Designing a minibinder against XisI

The binder covers a patch of the Bacteroidota protein XisI made up of several strands, the loops beside them and a helix near the C-terminus. This surface mixes aromatic and aliphatic side chains with polar and charged ones. The starting design has 74 residues and meets the target through its first and third helices and stretches of loop. All structures and outcomes here come from computational prediction and assessment of the interface, not from measurement.

Target sequence: MDRKIKKYQKILTDFLVAESISKDLGTIELQVITDFKNNHFQLVETGWFEKRFIYQVVFHFDIKPNGRVWILVNNTDTLVAEELIKKGIPATDIVLGFHPAHARQYTGFAVA

Starting design: MLTEEELLEFEIEEYRQAIENNGKYLPPPYLERFFSSGDEDDDPEDPAFVVRLRRIIRTYKKALERLKELRAEQ

Predicted complex (target, then binder):
Amino acid sequence: MDRKIKKYQKILTDFLVAESISKDLGTIELQVITDFKNNHFQLVETGWFEKRFIYQVVFHFDIKPNGRVWILVNNTDTLVAEELIKKGIPATDIVLGFHPAHARQYTGFAVA
Amino acid sequence: MLTEEELLEFEIEEYRQAIENNGKYLPPPYLERFFSSGDEDDDPEDPAFVVRLRRIIRTYKKALERLKELRAEQ
């Protein structure tokens, strides 16, 4: 379990770091925020765009004690579950947390 | 078991929410352009959330067209 969780922590962190690479547009930044103790992993966009302060969670992942990865936020059109499968997280360890529980059993991913 | 149509309806709602989340930082005239344009033009000066929004809207339109096709097959 610990080796699997550490493997998934690295996969998620590397994914977010790759996604954080963007052109410098002045006061808007993409920040990778990780909590390895509680297993939360976010990409957050912060900064000023004209007269508006941007604070947006772009991605949010959670590794549960059972070793499954929950996708809680995806504010992109990226097929995150497929990308994570390519990087070594099997579909049986991925939960689409932004779907209601009754819908998850039909997706080919884990229910919880 | 959800049908392809039902799964696509969930995806479309996800895209709608993502469009709202990314689009709230744009004045309405700019947001309107992403829906009414031919949707091909990335501007290298656009911030990341604008690039994401344009891509999500493109994907959302394709999903709506697929849903229309599925309903016409019934």

Each trial makes replacements in the template, the best design so far, and is compared with it. Replacements are always in the binder.

Trial 1. Once F to A at position 10 and I to Y at position 56 are introduced, the predicted interaction weakens sharply. In the template, F10 rests on target P100 and A103, and I56 on target T76 and D77. The variant has no reliable pose. Alanine may leave a gap, or tyrosine may crowd its site.

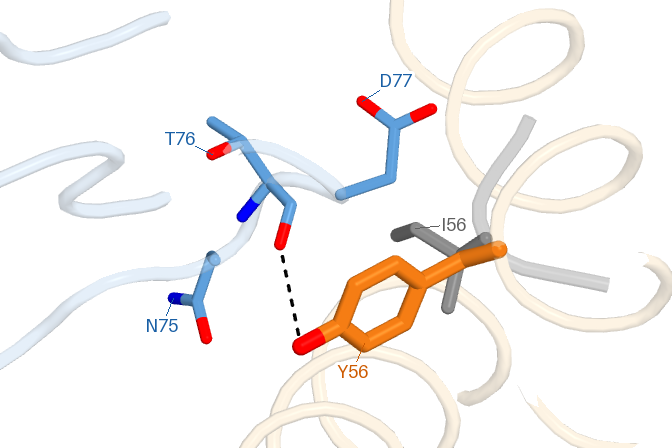
I to Y at position 56 near target N75, T76 and D77, with the old side chain gray, the new one orange and target residues blue. These views use one predicted model apiece and draw its polar contacts as dashes; the description keeps to bonds found in a majority of the models.

Trial 2. Predicted binding with L to Q at position 2 and N to T at position 21 holds. Q2 gives up leucine's packing on target A103 and Y106, though binder L7 now reaches Y106. T21, in the first helix, lies against target Q56 and N75 but lacks asparagine's hydrogen bond to N75. Binder E14 also loses its bond to target H99, so neither bond seems essential. The template stays.

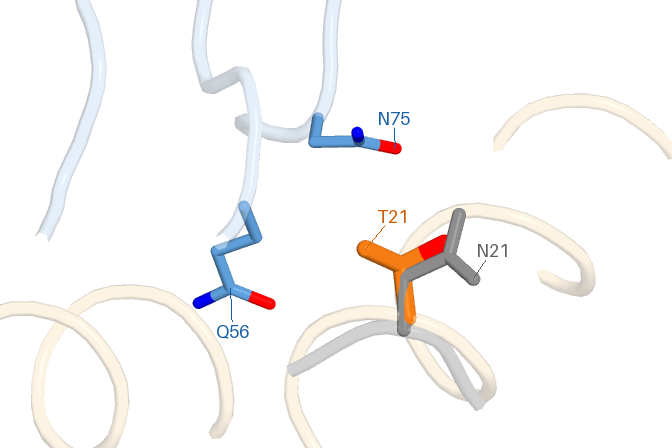
N to T at position 21, with target Q56 and N75.

Trial 3. Modelled binding, given F to L at position 10 and A to P at position 48, rises greatly. L10 only grazes target A103, a smaller footprint than phenylalanine's. At the start of the third helix, however, P48 settles against target L25, L30 and E45, which alanine hardly reached. Proline suits a helix's first turn and offers a nonpolar ring to the leucines, a plausible source of the gain, although the replacements are not tested separately. Both enter the template.

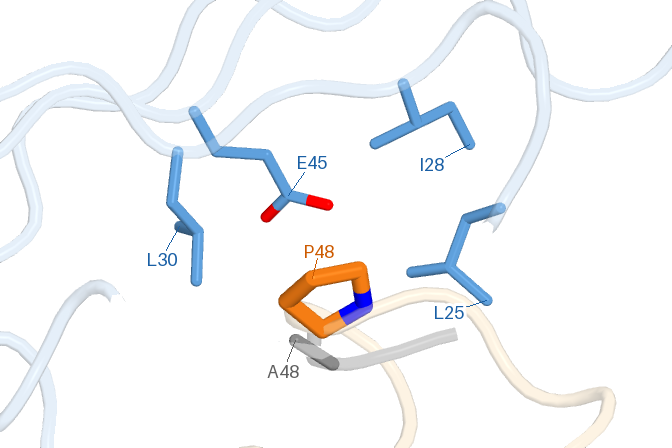
A to P at position 48, with target L25, I28, L30 and E45.

Trial 4. When it comes to D to V at position 46 and P to W at position 47, predicted binding gets much worse. In this loop, D46 skims target L25, and P47 lies on target I28 and F49. The variant docks differently: V46 has no lasting contact, and W47 packs on target H99, P100 and A103, hydrogen bonding to H99 and the F98 backbone. The large indole may not fit proline's old site.

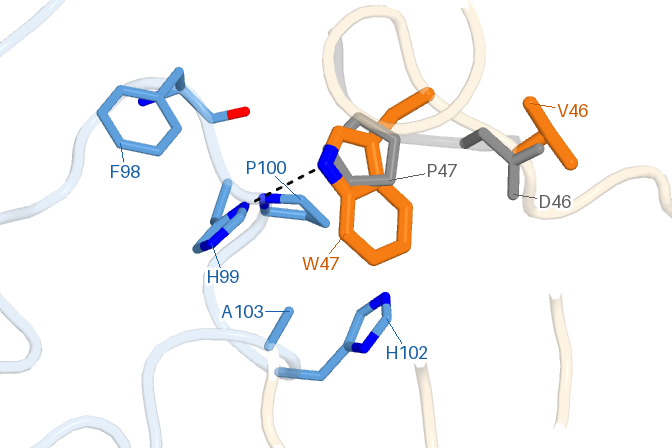
P to W at position 47 and D to V at position 46, with the old binder laid onto the new pose near target F98, H99, P100 and A103.

Trial 5. Once L to P at position 2 and F to L at position 34 are introduced, the computed interaction is essentially unaltered. Proline lies on target Y106 as leucine does, and position 34, in the second helix, makes no persistent target contact with either residue. Neither replacement is kept.

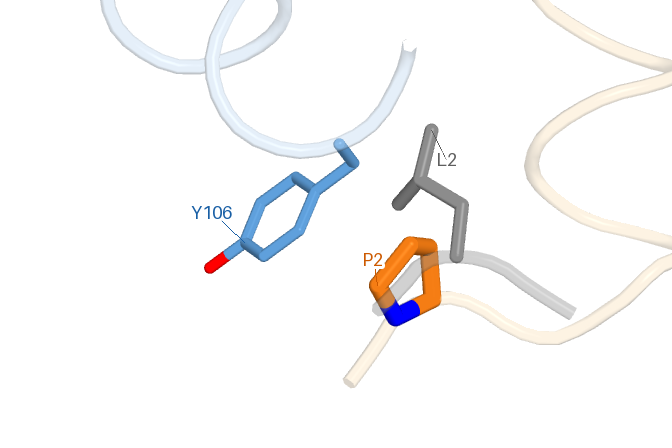
L to P at position 2, with target Y106.

Trial 6. Binding with M to S at position 1 and D to E at position 46 is expected to hold. Before and after, position 1 just brushes target Y106 and position 46 just brushes target L25. Such marginal contacts probably contribute little, and the template is unchanged.

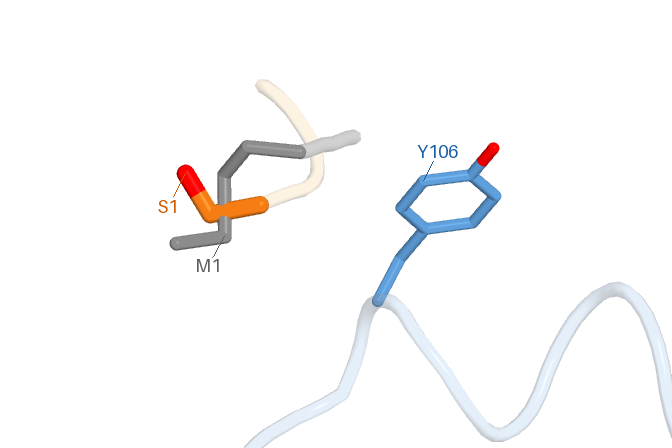
M to S at position 1, with target Y106.

Trial 7. Predicted binding, given M to F at position 1 and Y to N at position 25, drops steeply. F1 trades a faint contact with target Y106 for packing on G108. Y25, at the end of the first helix, covers target I54 and Q56 and hydrogen bonds to the Y55 backbone, whereas N25 keeps only the I54 contact. Losing the ring's area and the hydroxyl's reach is the likelier cause.

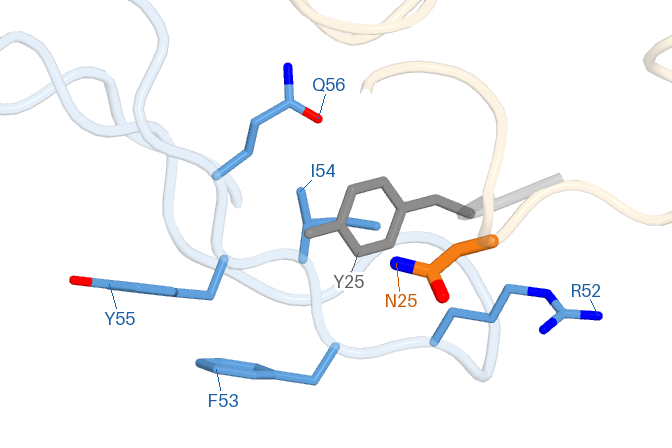
Y to N at position 25, with target I54, Y55 and Q56.

Trial 8. As for E to Q at position 14 and N to Q at position 21, modelled binding gets worse. Q14 stays on target F98 but loses glutamate's packing and hydrogen bond with H99. Q21 stays on target N75 without hydrogen bonding to it. Both bonds also vanish in trial 2 at no evident cost, so their loss alone does not explain the decline.

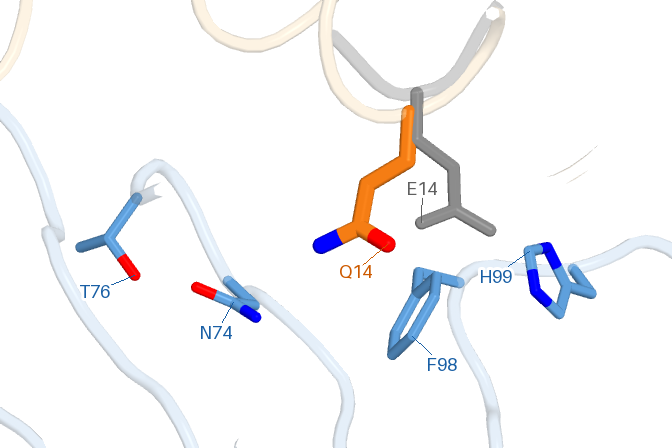
E to Q at position 14, with target N74, T76, F98 and H99.

Trial 9. Once Y to R at position 15 and F to K at position 49 are introduced, the predicted interaction weakens greatly. In the template, Y15 leans on target D77, while binder F49, in the third helix, packs on target E45, F49 and I54. No dependable pose emerges. Although both new cations replace residues near acidic groups, charge seems a poor substitute for aromatic packing here.

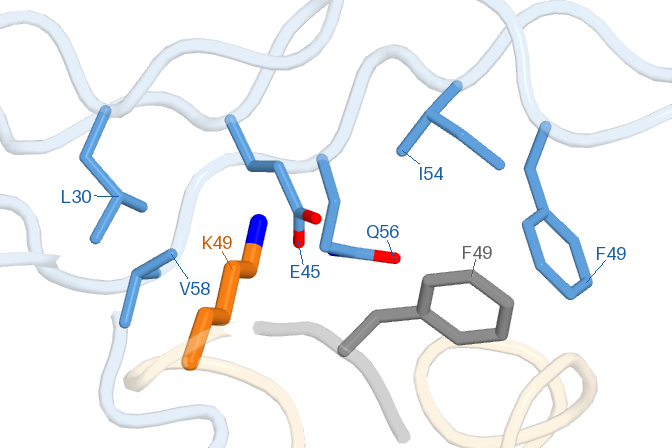
F to K at position 49, with the variant laid onto the earlier pose near target E45, F49 and I54.

Trial 10. Computed binding with L to I at position 26 and F to T at position 49 worsens markedly. I26, in a loop, makes fuller contact with target F49 than leucine does. T49 keeps the backbone hydrogen bond to target E45 and adds a side-chain one, but loses the ring's packing on target E45, F49 and I54. Together with trial 9, this suggests that position 49 needs a large hydrophobic group.

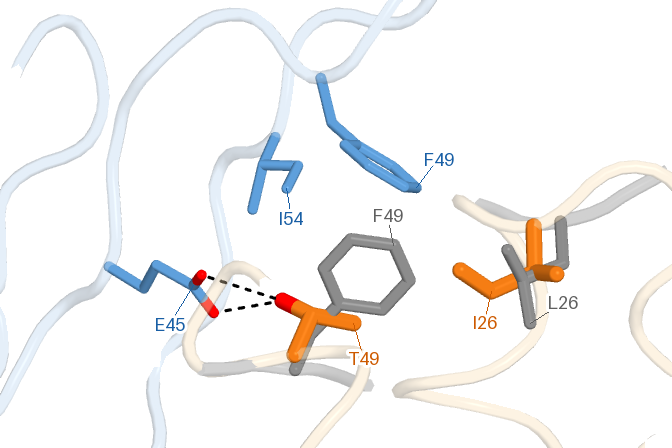
F to T at position 49 and L to I at position 26, with target E45, F49 and I54.

Trial 11. Predicted binding, given E to H at position 14 and T to S at position 59, rises. H14 still packs on target F98 but exchanges the H99 contacts for a hydrogen bond to the target N74 backbone. S59, in the third helix, preserves threonine's packing and hydrogen bond with target D77. Binder R55 gains a salt bridge to D77, and binder L10 sits more fully on target A103. Histidine's combination of a flat ring and hydrogen bonding may be what helps, but its effect is not isolated. Both replacements are carried forward.

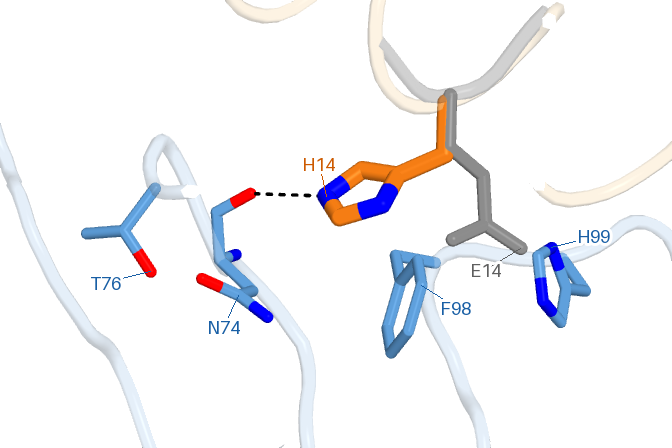
E to H at position 14, with target N74, T76, F98 and H99.

Trial 12. When it comes to S to A at position 36 and E to D at position 45, predicted binding stays about where it was. Position 36, in the second helix, remains off the interface, and the shorter D45 loses a glancing contact with target L25. The salt bridge from binder R55 to target D77 disappears too, suggesting that it is dispensable. The template stands.

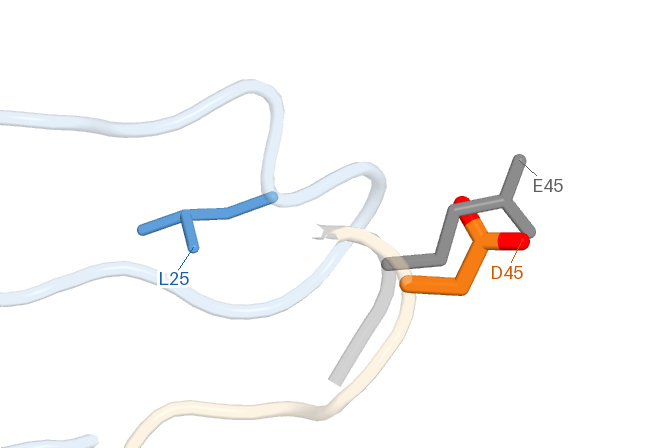
E to D at position 45, with target L25.

Trial 13. Once L to P at position 2 and L to V at position 70 are introduced, the modelled interaction weakens severely. In the current template, L2 packs on target Y106 and shares a backbone hydrogen bond with it, while L70 has no regular target contact. The variant cannot be placed with confidence. Proline is tolerated in trial 5, so either the newer backbone bond matters or valine, a poorer helix former, unsettles the third helix.

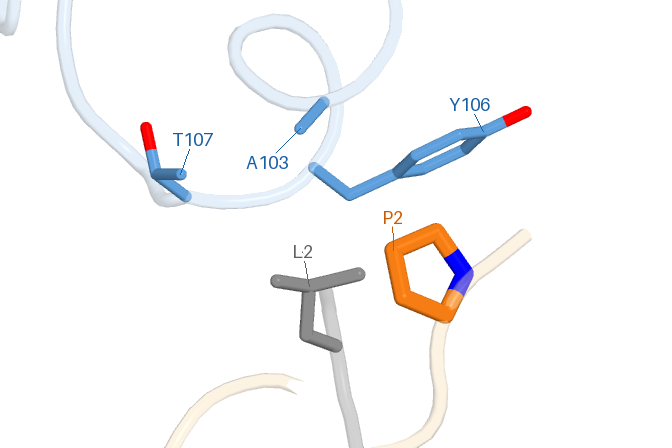
L to P at position 2, with the variant laid onto the earlier pose near target A103, Y106 and T107.

Trial 14. Predicted binding with P to H at position 48 and I to D at position 56 worsens drastically. The template's P48 sits on target L30 and E45, and its I56 on target T76 and D77. The variant finds no convincing pose. Histidine may be too bulky for proline's niche, and aspartate would put a negative charge beside target D77.

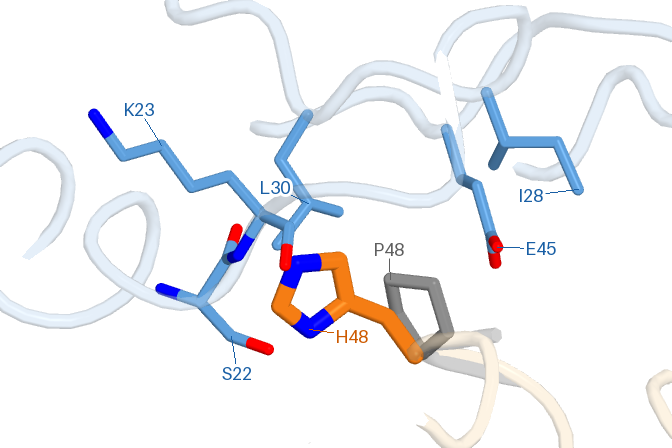
P to H at position 48, with the variant laid onto the earlier pose near target I28, L30 and E45.

Trial 15. Computed binding, given L to M at position 10 and A to I at position 18, drops substantially. M10 adds target H99 to leucine's A103 contact, and I18 lies on target N75 as alanine does. Elsewhere, binder Y15 leaves target D77, and binder P48 and F49 stop packing on target E45. The longer or bulkier side chains in the first helix may shift how the whole binder sits.

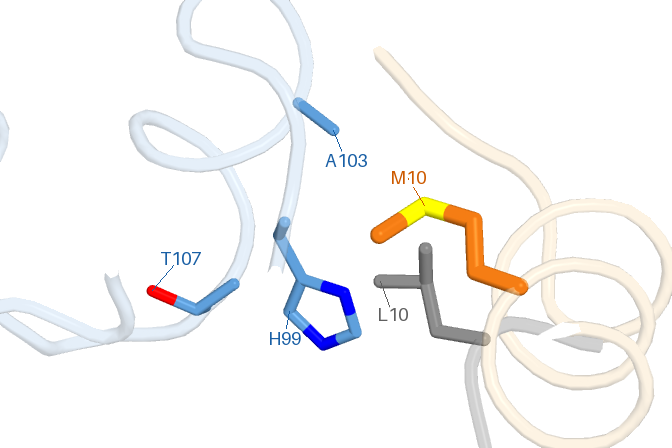
L to M at position 10, with target H99, A103 and T107.

Trial 16. As for L to M at position 10 and P to L at position 48, predicted binding gets far worse. M10 packs on target H99 instead of A103. L48 keeps proline's contact with target L30 but not with E45, and binder F49 again loses its packing on target E45. Hydrophobicity alone may not replace proline's compact, rigid shape, though methionine could share the blame.

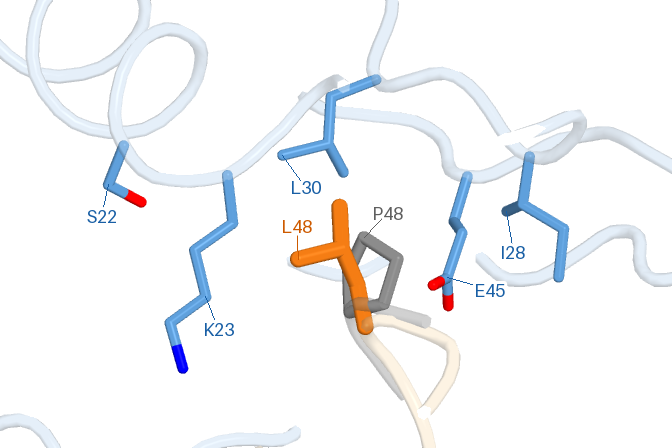
P to L at position 48, with target I28, L30 and E45.

Trial 17. Once Q to R at position 17 and E to D at position 45 are introduced, the predicted interaction remains much the same. R17 reaches from the first helix to hydrogen bond with the target F98 backbone, where glutamine has no stable contact. D45, like glutamate, skims target L25. The new bond may only repay the cost of ordering and desolvating arginine. Neither replacement is adopted.

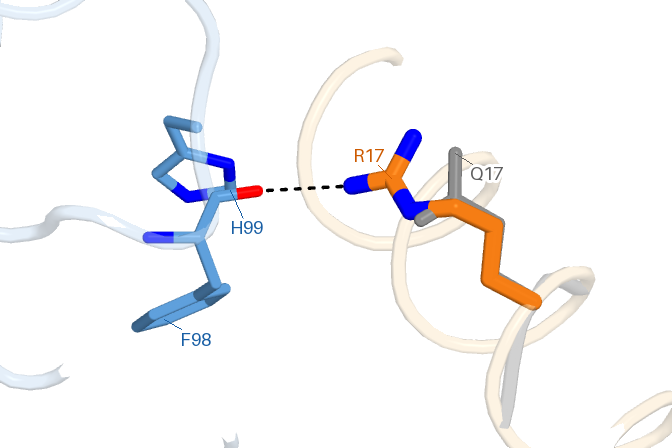
Q to R at position 17, with target F98 and H99.

Trial 18. Modelled binding with L to M at position 10 and K to F at position 24 worsens. M10 again adds target H99 to the A103 contact, and F24, near the end of the first helix, retains lysine's backbone hydrogen bond to target R52. These contacts do not explain the loss. Methionine appears in three declining variants, which casts suspicion on it, though it is never tested alone.

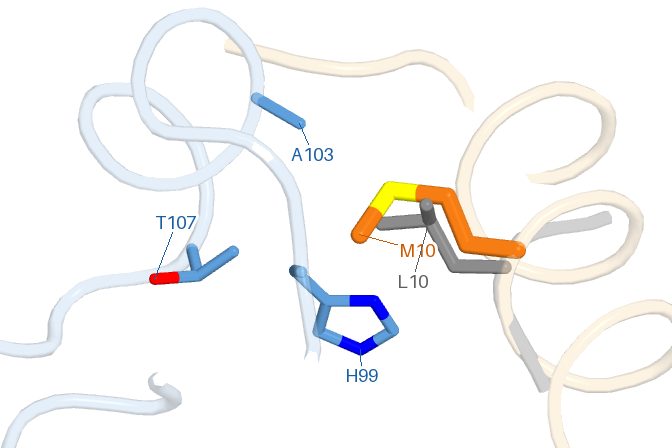
L to M at position 10, with target H99, A103 and T107.

The best design overall comes from trial 11 and carries F to L at position 10, E to H at position 14, A to P at position 48 and T to S at position 59. Its interface is modelled with confidence, and it is predicted to bind far better than the start.

Final design: MLTEEELLELEIEHYRQAIENNGKYLPPPYLERFFSSGDEDDDPEDPPFVVRLRRIIRSYKKALERLKELRAEQ

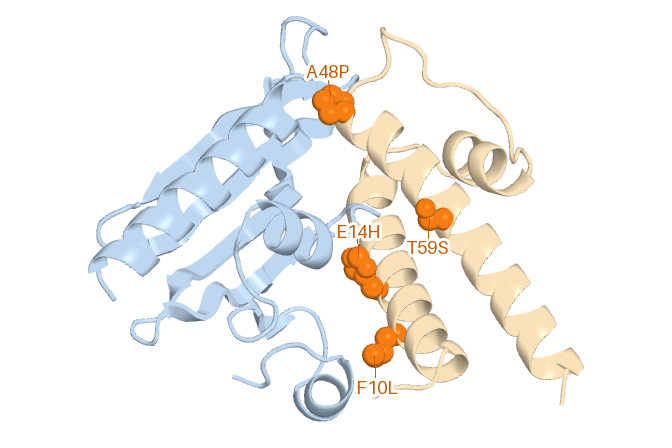
The whole final complex, with the target pale blue, the binder pale orange and side chains that differ from the start as orange spheres.

Against XisI, the predictions favor close-fitting nonpolar and aromatic packing, with the caveat that every replacement is tested in a pair. Around the third helix, they favor prolines at binder positions 47 and 48, the latter against target L30 and E45, and phenylalanine at 49 against target E45, F49 and I54. Isoleucine suits position 56, over target T76 and D77. Binder R52 keeps a salt bridge to target E45, and a small hydroxyl residue at 59 bonds to target D77.

Along the first helix, the predictions favor leucine at 10 near target A103, histidine at 14 between target F98 and the N74 backbone, tyrosine at 15 on target D77, alanine at 18 on target N75, and tyrosine at 25 across target I54 and Q56. They argue against small or charged substitutes for the aromatics at 25 and 49, larger residues at 47 and 48, tyrosine or aspartate at 56, and methionine at 10. Conservative replacements at 34, 36, 45 and 46 matter little, and an extra hydrogen bond is not expected to make up for lost packing.